Engineer: The target is a YybH family protein from an unclassified Paraflavitalea, possibly just one domain of it.

Target sequence: MLDTKKLEQAFGQGARSRKAEAAHRGFAGAVAALETFYYAFNNRDIDAMHDVWDEVDQIQLNNPVGGIIRGREEVMALYTRIFYGHARVWVELSDIFYYASEEMVVFAGTEHGAFTREGITIPLKIRTTRLFTYRDHHPHQWVQVHHHGSIDDADVLQRYQAAVL

Starting minibinder, 67 residues: MRMSKEDMKEILQALFAELRSGNLTPEERRDLANVLRFVLRQFARRFGDDDDGDAEYFRELFDSFRM

A model of the two together, with the target as the first chain:
């Protein structure tokens, strides 16, 4: 059996922006970038979300509601729709395993949360993978380059699609 | 995406080790394979013209998992 690669922390509605720490090389910086993503998402902070994703066109988001989105403009358009749309969404990542090198970390875990639209709240459970790289040019920081999410419950998937699209 | 070739090789090896381990559910294997497919695409884009055989090695390794 390989060494355990588990992160004991969970990142949800209490996540804080750790952008300054995300500038540091090493695993702790990657964890700071991960937490900053959940800060940005759960606080609907579009400017922080801009900063968490890499600036290159090669970024990719495999959307849990379906489809593959490539490029910074398209990824940010998705978050703009979610943050300013009709549903309120929050998520917490936990049960986190990771695969790390000096300049790249893959985090894999489960997002639990909920979305609310028109007074109705539906729980979310999303198998979630996020890939961060350390940007090798100024400003040096850990940034997300890839996300894959999967919702197994077909009823939840359909309801979430209707709420955020 | 500016990480070194050696860094990408290390992450590829770790992901392949996890697939080999048998510790994942079928759904988790599919999730991991999607991440691996993304990394392999970036590796081939950046280093596919190197004449050390690395891109072909990792592509052949991925194909061997029958996913």
């Amino acid at each position: 059996m390989l060494d355990t690669k588990k992160l004991e922390q969970a990142f949800g509605q209490g996540a804080r922006s750790r952008k300054a720490e995300a500038a540091h090389r090493g695993f702790a910086g990657a964890v700071a970038a991960l937490e900053t993503f959940y800060y940005a998402f759960n606080n609907r902070d579009i400017d922080a979300m801009h900063d968490v994703w890499d600036e290159v066109d090669q970024i990719q988001l495999n959307n849990p509601v379906g489809g593959i989105i490539r490029g910074r403009e398209e990824v940010m358009a998705l978050y703009t729709r979610i943050f300013y749309g009709h549903a309120r969404v929050w998520v917490e990542l936990s049960d986190i395993f990771y695969y790390a090198s000096e300049e790249m970390v893959v985090f894999a875990g489960t997002e639990h949360g909920a979305f609310t639209r028109e007074g109705i709240t539906i729980p979310l459970k999303i198998r979630t993978t996020r890939l961060f790289t350390y940007r090798d040019h100024h400003p040096h920081q850990w940034v997300q380059v890839h996300h894959h999410g999967s919702i197994d419950d077909a009823d939840v998937l359909q309801r979430y699609q209707a709420a955020v699209l | 995406m500016r990480m070194s070739k050696e860094d990408m090789k290390e992450i590829l090896q770790a992901l392949f080790a996890e697939l080999r381990s048998g510790n994942l559910t079928p759904e988790e294997r599919r999730d991991l394979a999607n991440v691996l497919r993304f990394v392999l695409r970036q590796f081939a884009r950046r280093f596919g013209d190197d004449d050390d055989g690395d891109a072909e090695y990792f592509r052949e390794l991925f194909d061997s998992f029958r996913m």

How does the design sit?

Analyst: Two helices lie against the target's strands and adjoining loops. On helix 1, binder D7 hydrogen-bonds to the target's S101–M104 stretch, and I11 rests on Y99, A100, M104 and V106. On helix 2, binder D31 forms a salt bridge with target R127, while F38 covers Q60, L131, V145 and H146. These structures and all the binding outcomes are predictions, not measurements.

Engineer: Take binder substitutions E28->Q and Q42->N, on helix 2. The old residues graze target R127 and Q58, respectively. Is predicted binding improved over the parent, our best design so far?

Analyst: No, it declines sharply, and no reliable pose emerges. Such faint contacts don't explain so large a loss.

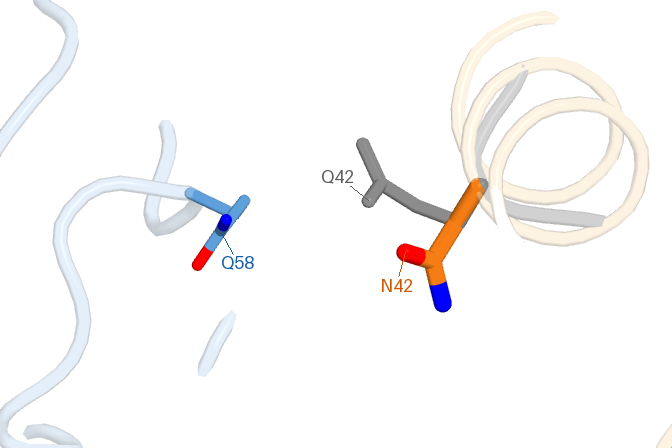
Q42->N is overlaid on the parent's pose near target Q58, with the old side chain gray, the new one orange and target residues blue. The close-ups each come from a single predicted structure, whose polar contacts are dashed; the text counts only contacts that most of the models share.

Engineer: Judge I11->F with E18->V. I11 sits on the hydrophobic patch around target M104 and V106, and E18 lies against Y99. Does predicted binding drop?

Analyst: Yes, steeply, leaving the placement uncertain. Phenylalanine adds bulk and valine is a poorer helix former than glutamate, but this pair can't separate those effects.

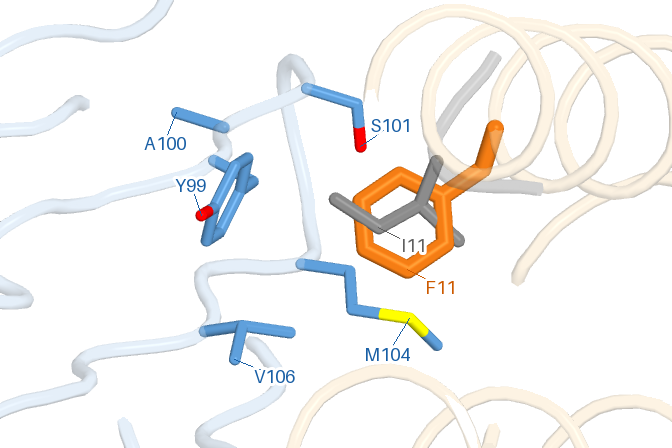
I11->F is shown with target Y99, A100, S101, M104 and V106.

Engineer: D7 hydrogen-bonds to target S101 and the backbone of E102, E103 and M104, while E10 leans on S101. With D7->A and E10->R, would modelled binding get stronger?

Analyst: No, it would weaken greatly, with no dependable pose. Alanine's side chain can't hydrogen-bond, so losing that anchor is a plausible cause.

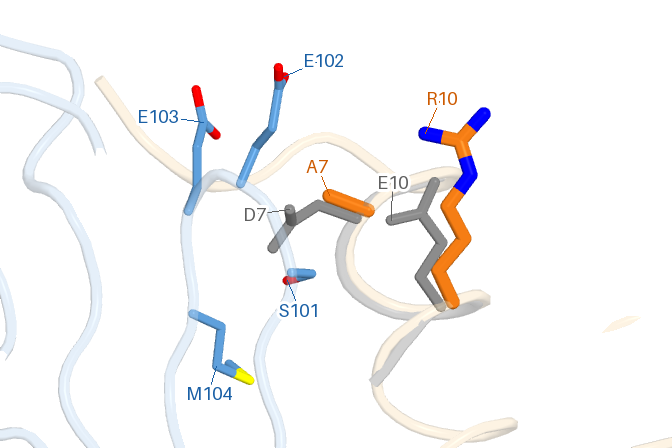
D7->A and E10->R are overlaid on the parent's pose beside target S101 through M104.

Engineer: Consider F38->I with Q42->I. F38 covers target Q60, L131, V145 and H146, and Q42 brushes Q58. Does predicted binding improve?

Analyst: No, it falls a long way, and the binder finds no clear position. Isoleucine may be too small to cover what the ring does, though either substitution could contribute.

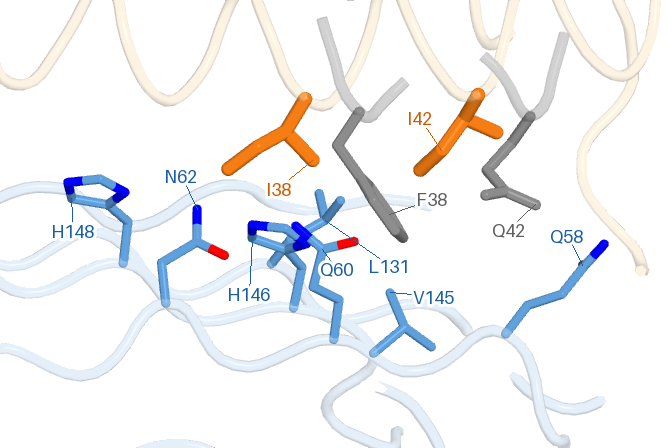
F38->I and Q42->I appear with target Q58, Q60, L131, V145 and H146.

Engineer: Now I11->F with R41->W. I11 occupies the hydrophobic patch, and R41 hydrogen-bonds to target Q60 near the similarly charged R70. Does computed binding drop?

Analyst: No, it climbs, and this mutant becomes the parent. F11 contacts target A100, S101, M104, V105, V106 and L131, while W41 rests on Q58. Fuller packing and relief of charge repulsion may both help. Phenylalanine evidently fits here, so the earlier loss may reflect E18->V or the absence of W41.

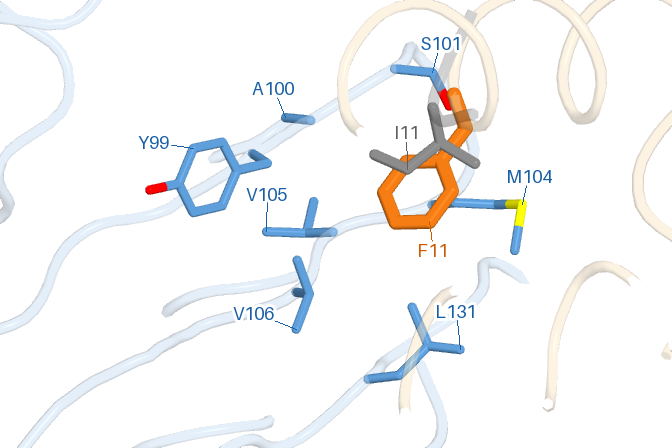
I11->F is shown among target Y99, A100, S101, M104, V105, V106 and L131.

Engineer: R2, in the binder's opening loop, skims target D136 and H137, and R45 lies on Q58. Would R2->L with R45->S strengthen predicted binding?

Analyst: No, it would stay about the same, so the parent stands. L2 grazes target E103 and D136, and S45 only brushes Q58. Neither arginine seems essential.

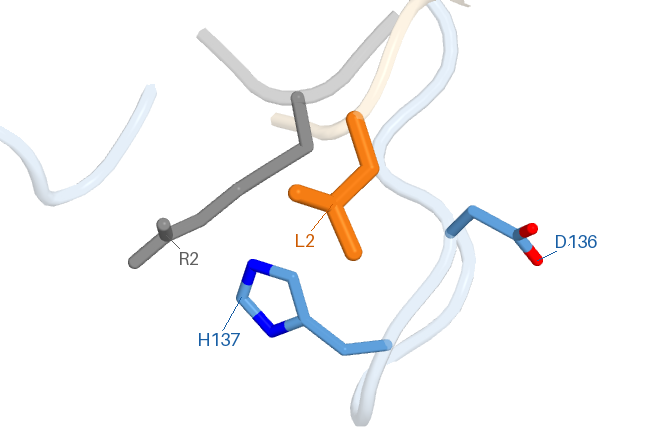
R2->L is drawn near target D136 and H137.

Engineer: Next come D7->E and Q42->H. D7 hydrogen-bonds around target S101–E103, and Q42 now bonds to the backbone of Q58. Is modelled binding better?

Analyst: No, it is far worse, without a trustworthy pose. Glutamate keeps the charge but may overshoot aspartate's partners, and histidine could also disturb the bond to Q58.

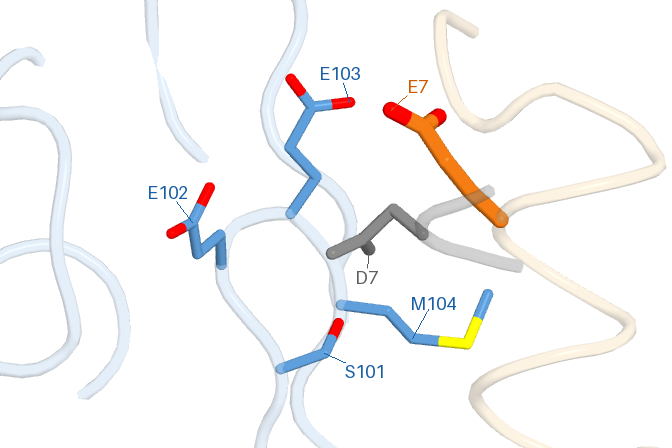
D7->E is shown beside target S101 through M104.

Engineer: Pair D7->E with L32->M instead. D7 has those same bonds, and L32 rests on target Y99. Does predicted binding fall?

Analyst: Yes, heavily. M32 keeps target Y99 and reaches V106, but E7 loses the hydrogen bonds while remaining near the acidic E102 and E103. The longer side chain probably keeps the repulsion without the compensation.

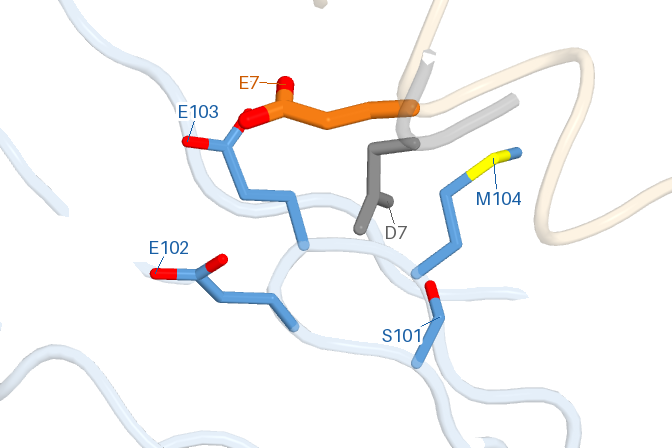
D7->E appears against target S101, E102, E103 and M104.

Engineer: M3 touches target E103, M104 and T133, M8 touches M104, and F11 fills the hydrophobic patch. Would M3->T, M8->F and F11->Y give stronger computed binding?

Analyst: No, much weaker, with no settled pose. All three alter the packing around target M104. Burying tyrosine's hydroxyl could be costly, but so could shortening residue 3 or enlarging residue 8.

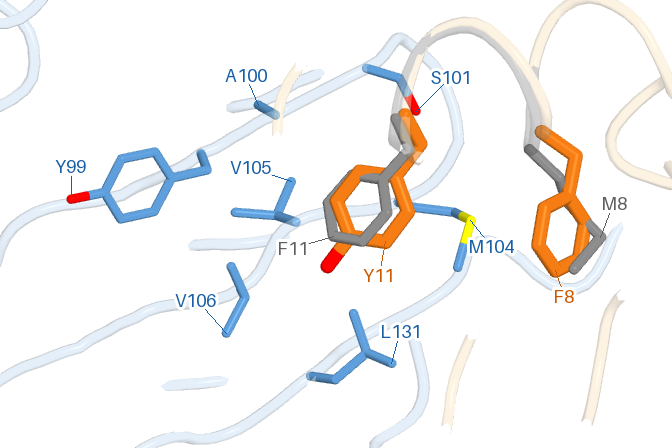
F11->Y and M8->F are overlaid on the parent's pose near target M104, V106 and L131.

Engineer: What about D7->P, D31->N and L32->A? The old residues supply the bonds around target S101, the salt bridge to R127 and packing on Y99. Does predicted binding improve?

Analyst: No, it declines greatly, and the binder shifts. P7 merely rests against target E103, while N31 and A32 graze Y99. Losing polar anchors on both helices likely accounts for much of it.

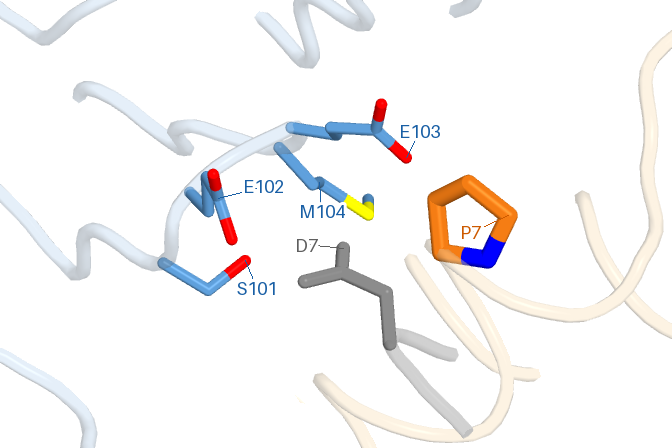
D7->P is drawn with target S101 through M104.

Engineer: Judge L15->T with R45->Q. L15 sits against target Y99, and R45 against Q58. Does modelled binding drop?

Analyst: Yes, by a wide margin, and the pose is unresolved. Since serine is tolerated at 45, suspicion falls on threonine, which offers Y99 less hydrophobic surface and suits a helix less well.

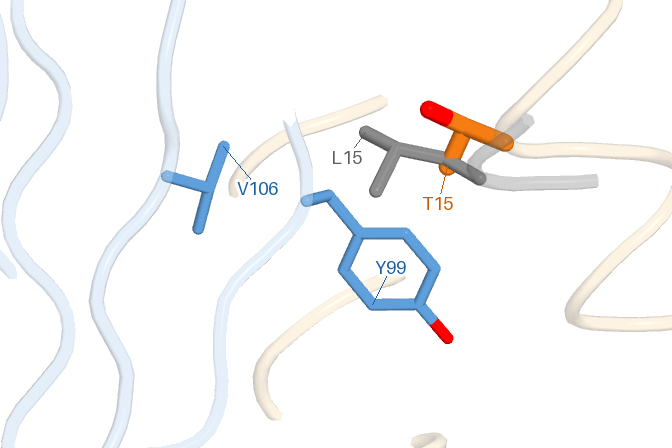
L15->T is shown near target Y99 and V106.

Engineer: E18 touches target Y99, N34 hydrogen-bonds to H148, and F38 spans Q58, Q60, L131, V145 and H146. With E18->I, N34->R and F38->L, would predicted binding strengthen?

Analyst: No, it would weaken markedly, in a shifted pose. I18 still meets target Y99, but R34 and L38 make no lasting contact. Arginine may be too long there, and leucine, like isoleucine, may be a poor replacement for the ring.

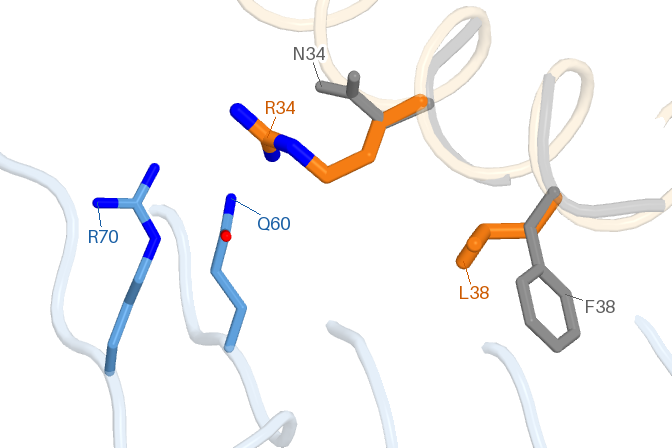
F38->L and N34->R appear near target Q60 and R70, with the parent laid onto the new pose.

Engineer: Take A14->G, N34->S and R45->E. A14 has no stable target contact, N34 bonds to target H148, and R45 lies on Q58. Has computed binding improved?

Analyst: Yes, it has, and all three carry forward. S34 hydrogen-bonds to target N62 as well as H148, whereas G14 just brushes target L2 and E45 grazes Q58. The small hydroxyl side chain is the likeliest contributor, though it isn't isolated.

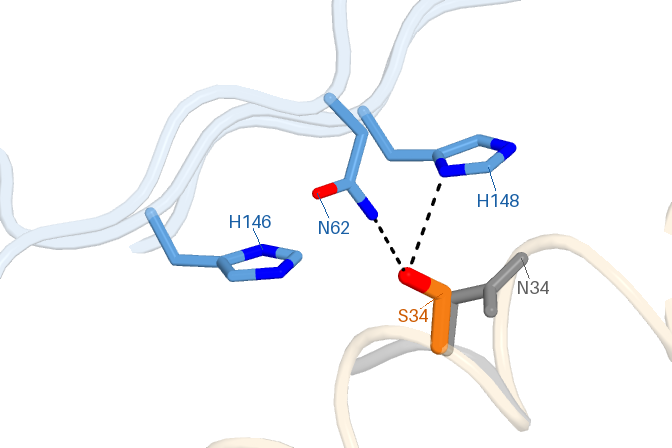
N34->S is shown with target N62, H146 and H148.

Engineer: E27 contacts target R127, including a hydrogen bond from its own backbone, and D31 pairs with R127 and touches H148. Does predicted binding drop with E27->Q and D31->W?

Analyst: Yes, drastically, and no convincing pose remains. Both acids near R127 are gone, and tryptophan presumably adds crowding where the salt bridge was.

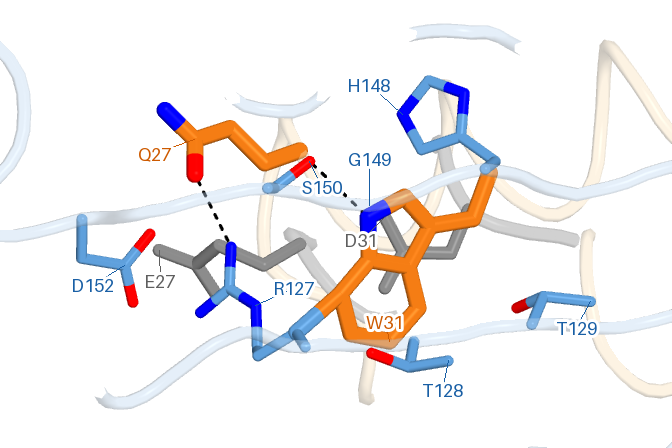
D31->W and E27->Q appear with target R127, T129, H148 and S150.

Engineer: S4 bonds through its backbone to target E103, and F11 lies on the patch around V106 and L131. Would S4->F with F11->Y strengthen modelled binding?

Analyst: No, it would be far weaker, with the placement in doubt. Both mutants carrying Y11 fare badly, suggesting that the patch disfavors a hydroxyl, although neither tests it alone.

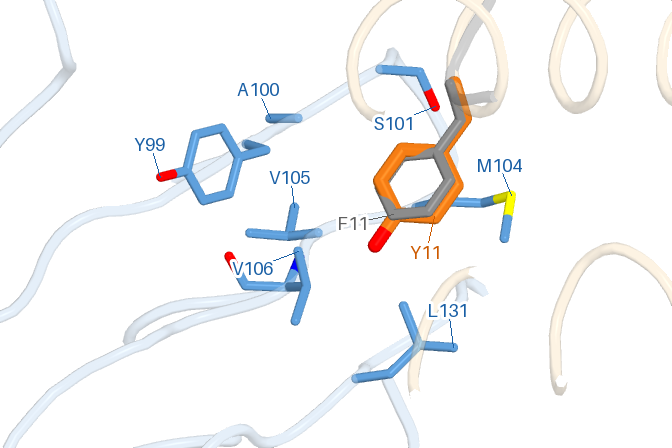
F11->Y is overlaid on the parent's pose among target M104, V105, V106 and L131.

Engineer: Now E10->R and F38->W. E10 has no consistent target contact, while F38 covers target Q58 through Q60, L131, V145 and H146. Is predicted binding improved?

Analyst: Yes, and this is the new parent. W38 keeps most of that packing and hydrogen-bonds to the backbone of target Q58, probably the benefit of its ring NH. R10 only skims target E102, but its positive charge could help beside that acidic loop.

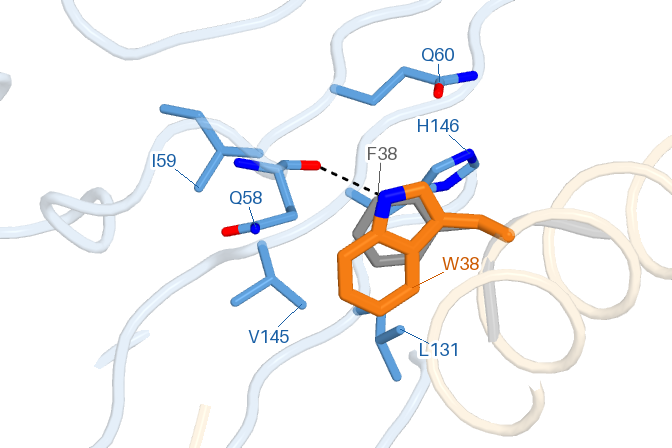
F38->W is shown with target Q58, I59, Q60, L131, V145 and H146.

Engineer: Judge D7->A with L40->D. D7 still hydrogen-bonds to target S101, E102 and E103, while L40 makes no regular target contact. Does computed binding drop?

Analyst: Yes, it drops, though less severely than with earlier substitutions at 7. A7 retains only packing against target E103, and D40 stays out of the interface. The missing hydrogen bonds are the likely cost, although D40 might also unsettle the helix.

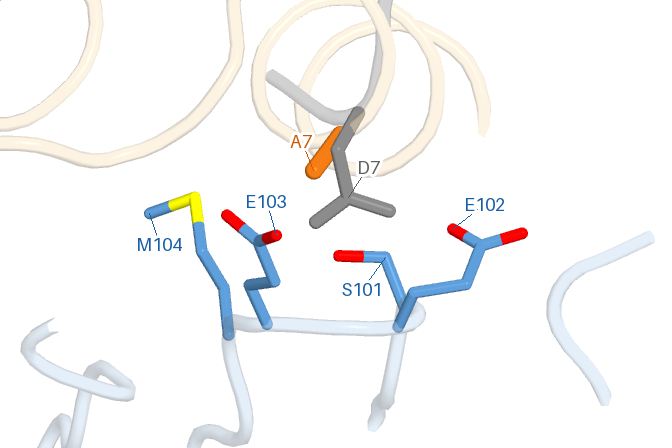
D7->A is drawn beside target S101 through M104.

Engineer: Binder M1 touches target V56, Q58 and V145, E27 meets R127, and L32 meets Y99. Would M1->L, E27->Q and L32->I make predicted binding stronger?

Analyst: No, it would be about level, and the parent stays. L1 loses target V145, while Q27 and I32 preserve the old contacts. A backbone bond needs no charge at 27, which points toward D31->W as the trouble in the earlier pair.

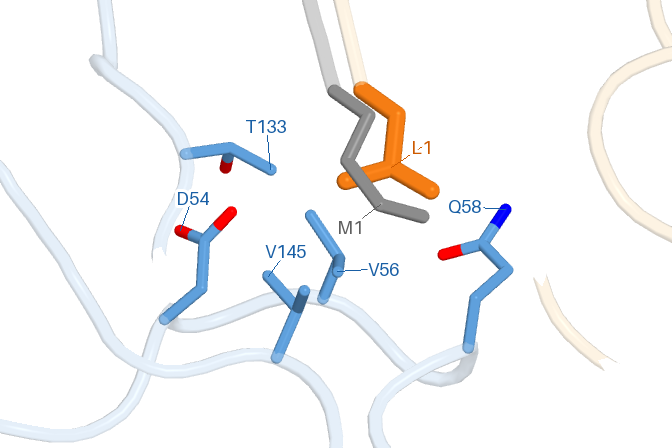
M1->L appears with target D54, V56, Q58, T133 and V145.

Engineer: Consider R10->H with L24->I. R10 grazes target E102, and L24, in the loop between the helices, brushes Y99. Is modelled binding better?

Analyst: No, it is on a par, so neither is kept. H10 rests on target S101, and I24 has no persistent contact. Arginine seems dispensable at 10, hinting that W38 drives the gain they share.

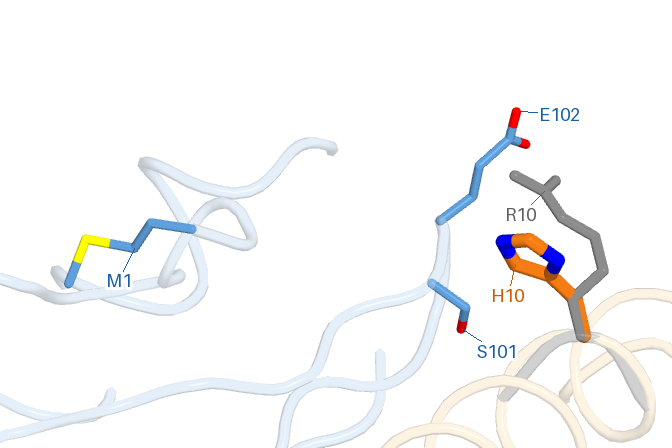
R10->H is shown with the target's M1, S101 and E102.

Engineer: Which design comes out best?

Analyst: The one carrying E10->R, I11->F, A14->G, N34->S, F38->W, R41->W and R45->E. Its predicted binding is far better than the starting design's, and its modelled interface is confident.

Final sequence: MRMSKEDMKRFLQGLFAELRSGNLTPEERRDLASVLRWVLWQFAERFGDDDDGDAEYFRELFDSFRM

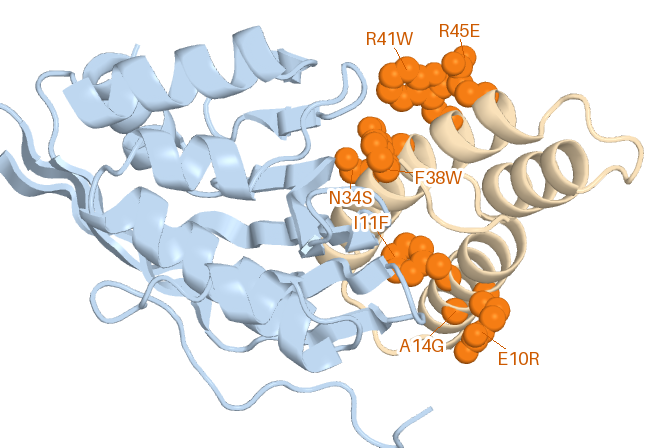
The final complex shows the target in pale blue and the binder in pale orange, with side chains that differ from the start as orange spheres.

Engineer: What does this target want from a binder?

Analyst: On helix 1, the predictions favor aspartate at 7, short and able to hydrogen-bond around target S101–E103, and phenylalanine at 11 against M104, V106 and L131. They favor keeping binder M3 and M8 near target M104, and hydrophobic side chains at 15 and 32 against Y99.

On helix 2, they favor aspartate at 31 for target R127, serine at 34 for N62 and H148, and tryptophan at 38 over L131, V145 and H146, bonded to the Q58 backbone. Tryptophan at 41 is preferred to a positive charge beside target R70. Binder positions 1, 2, 10, 24, 27 and 45 appear more forgiving.

The predictions argue against replacing binder D7, even with glutamate, or giving up the salt bridge at 31. They also disfavor tyrosine at 11, threonine at 15, arginine at 34 and aliphatic side chains at 38. Q42 is best left alone, since every mutant replacing it fares badly. All these substitutions come in combinations, so each single-position preference remains an inference.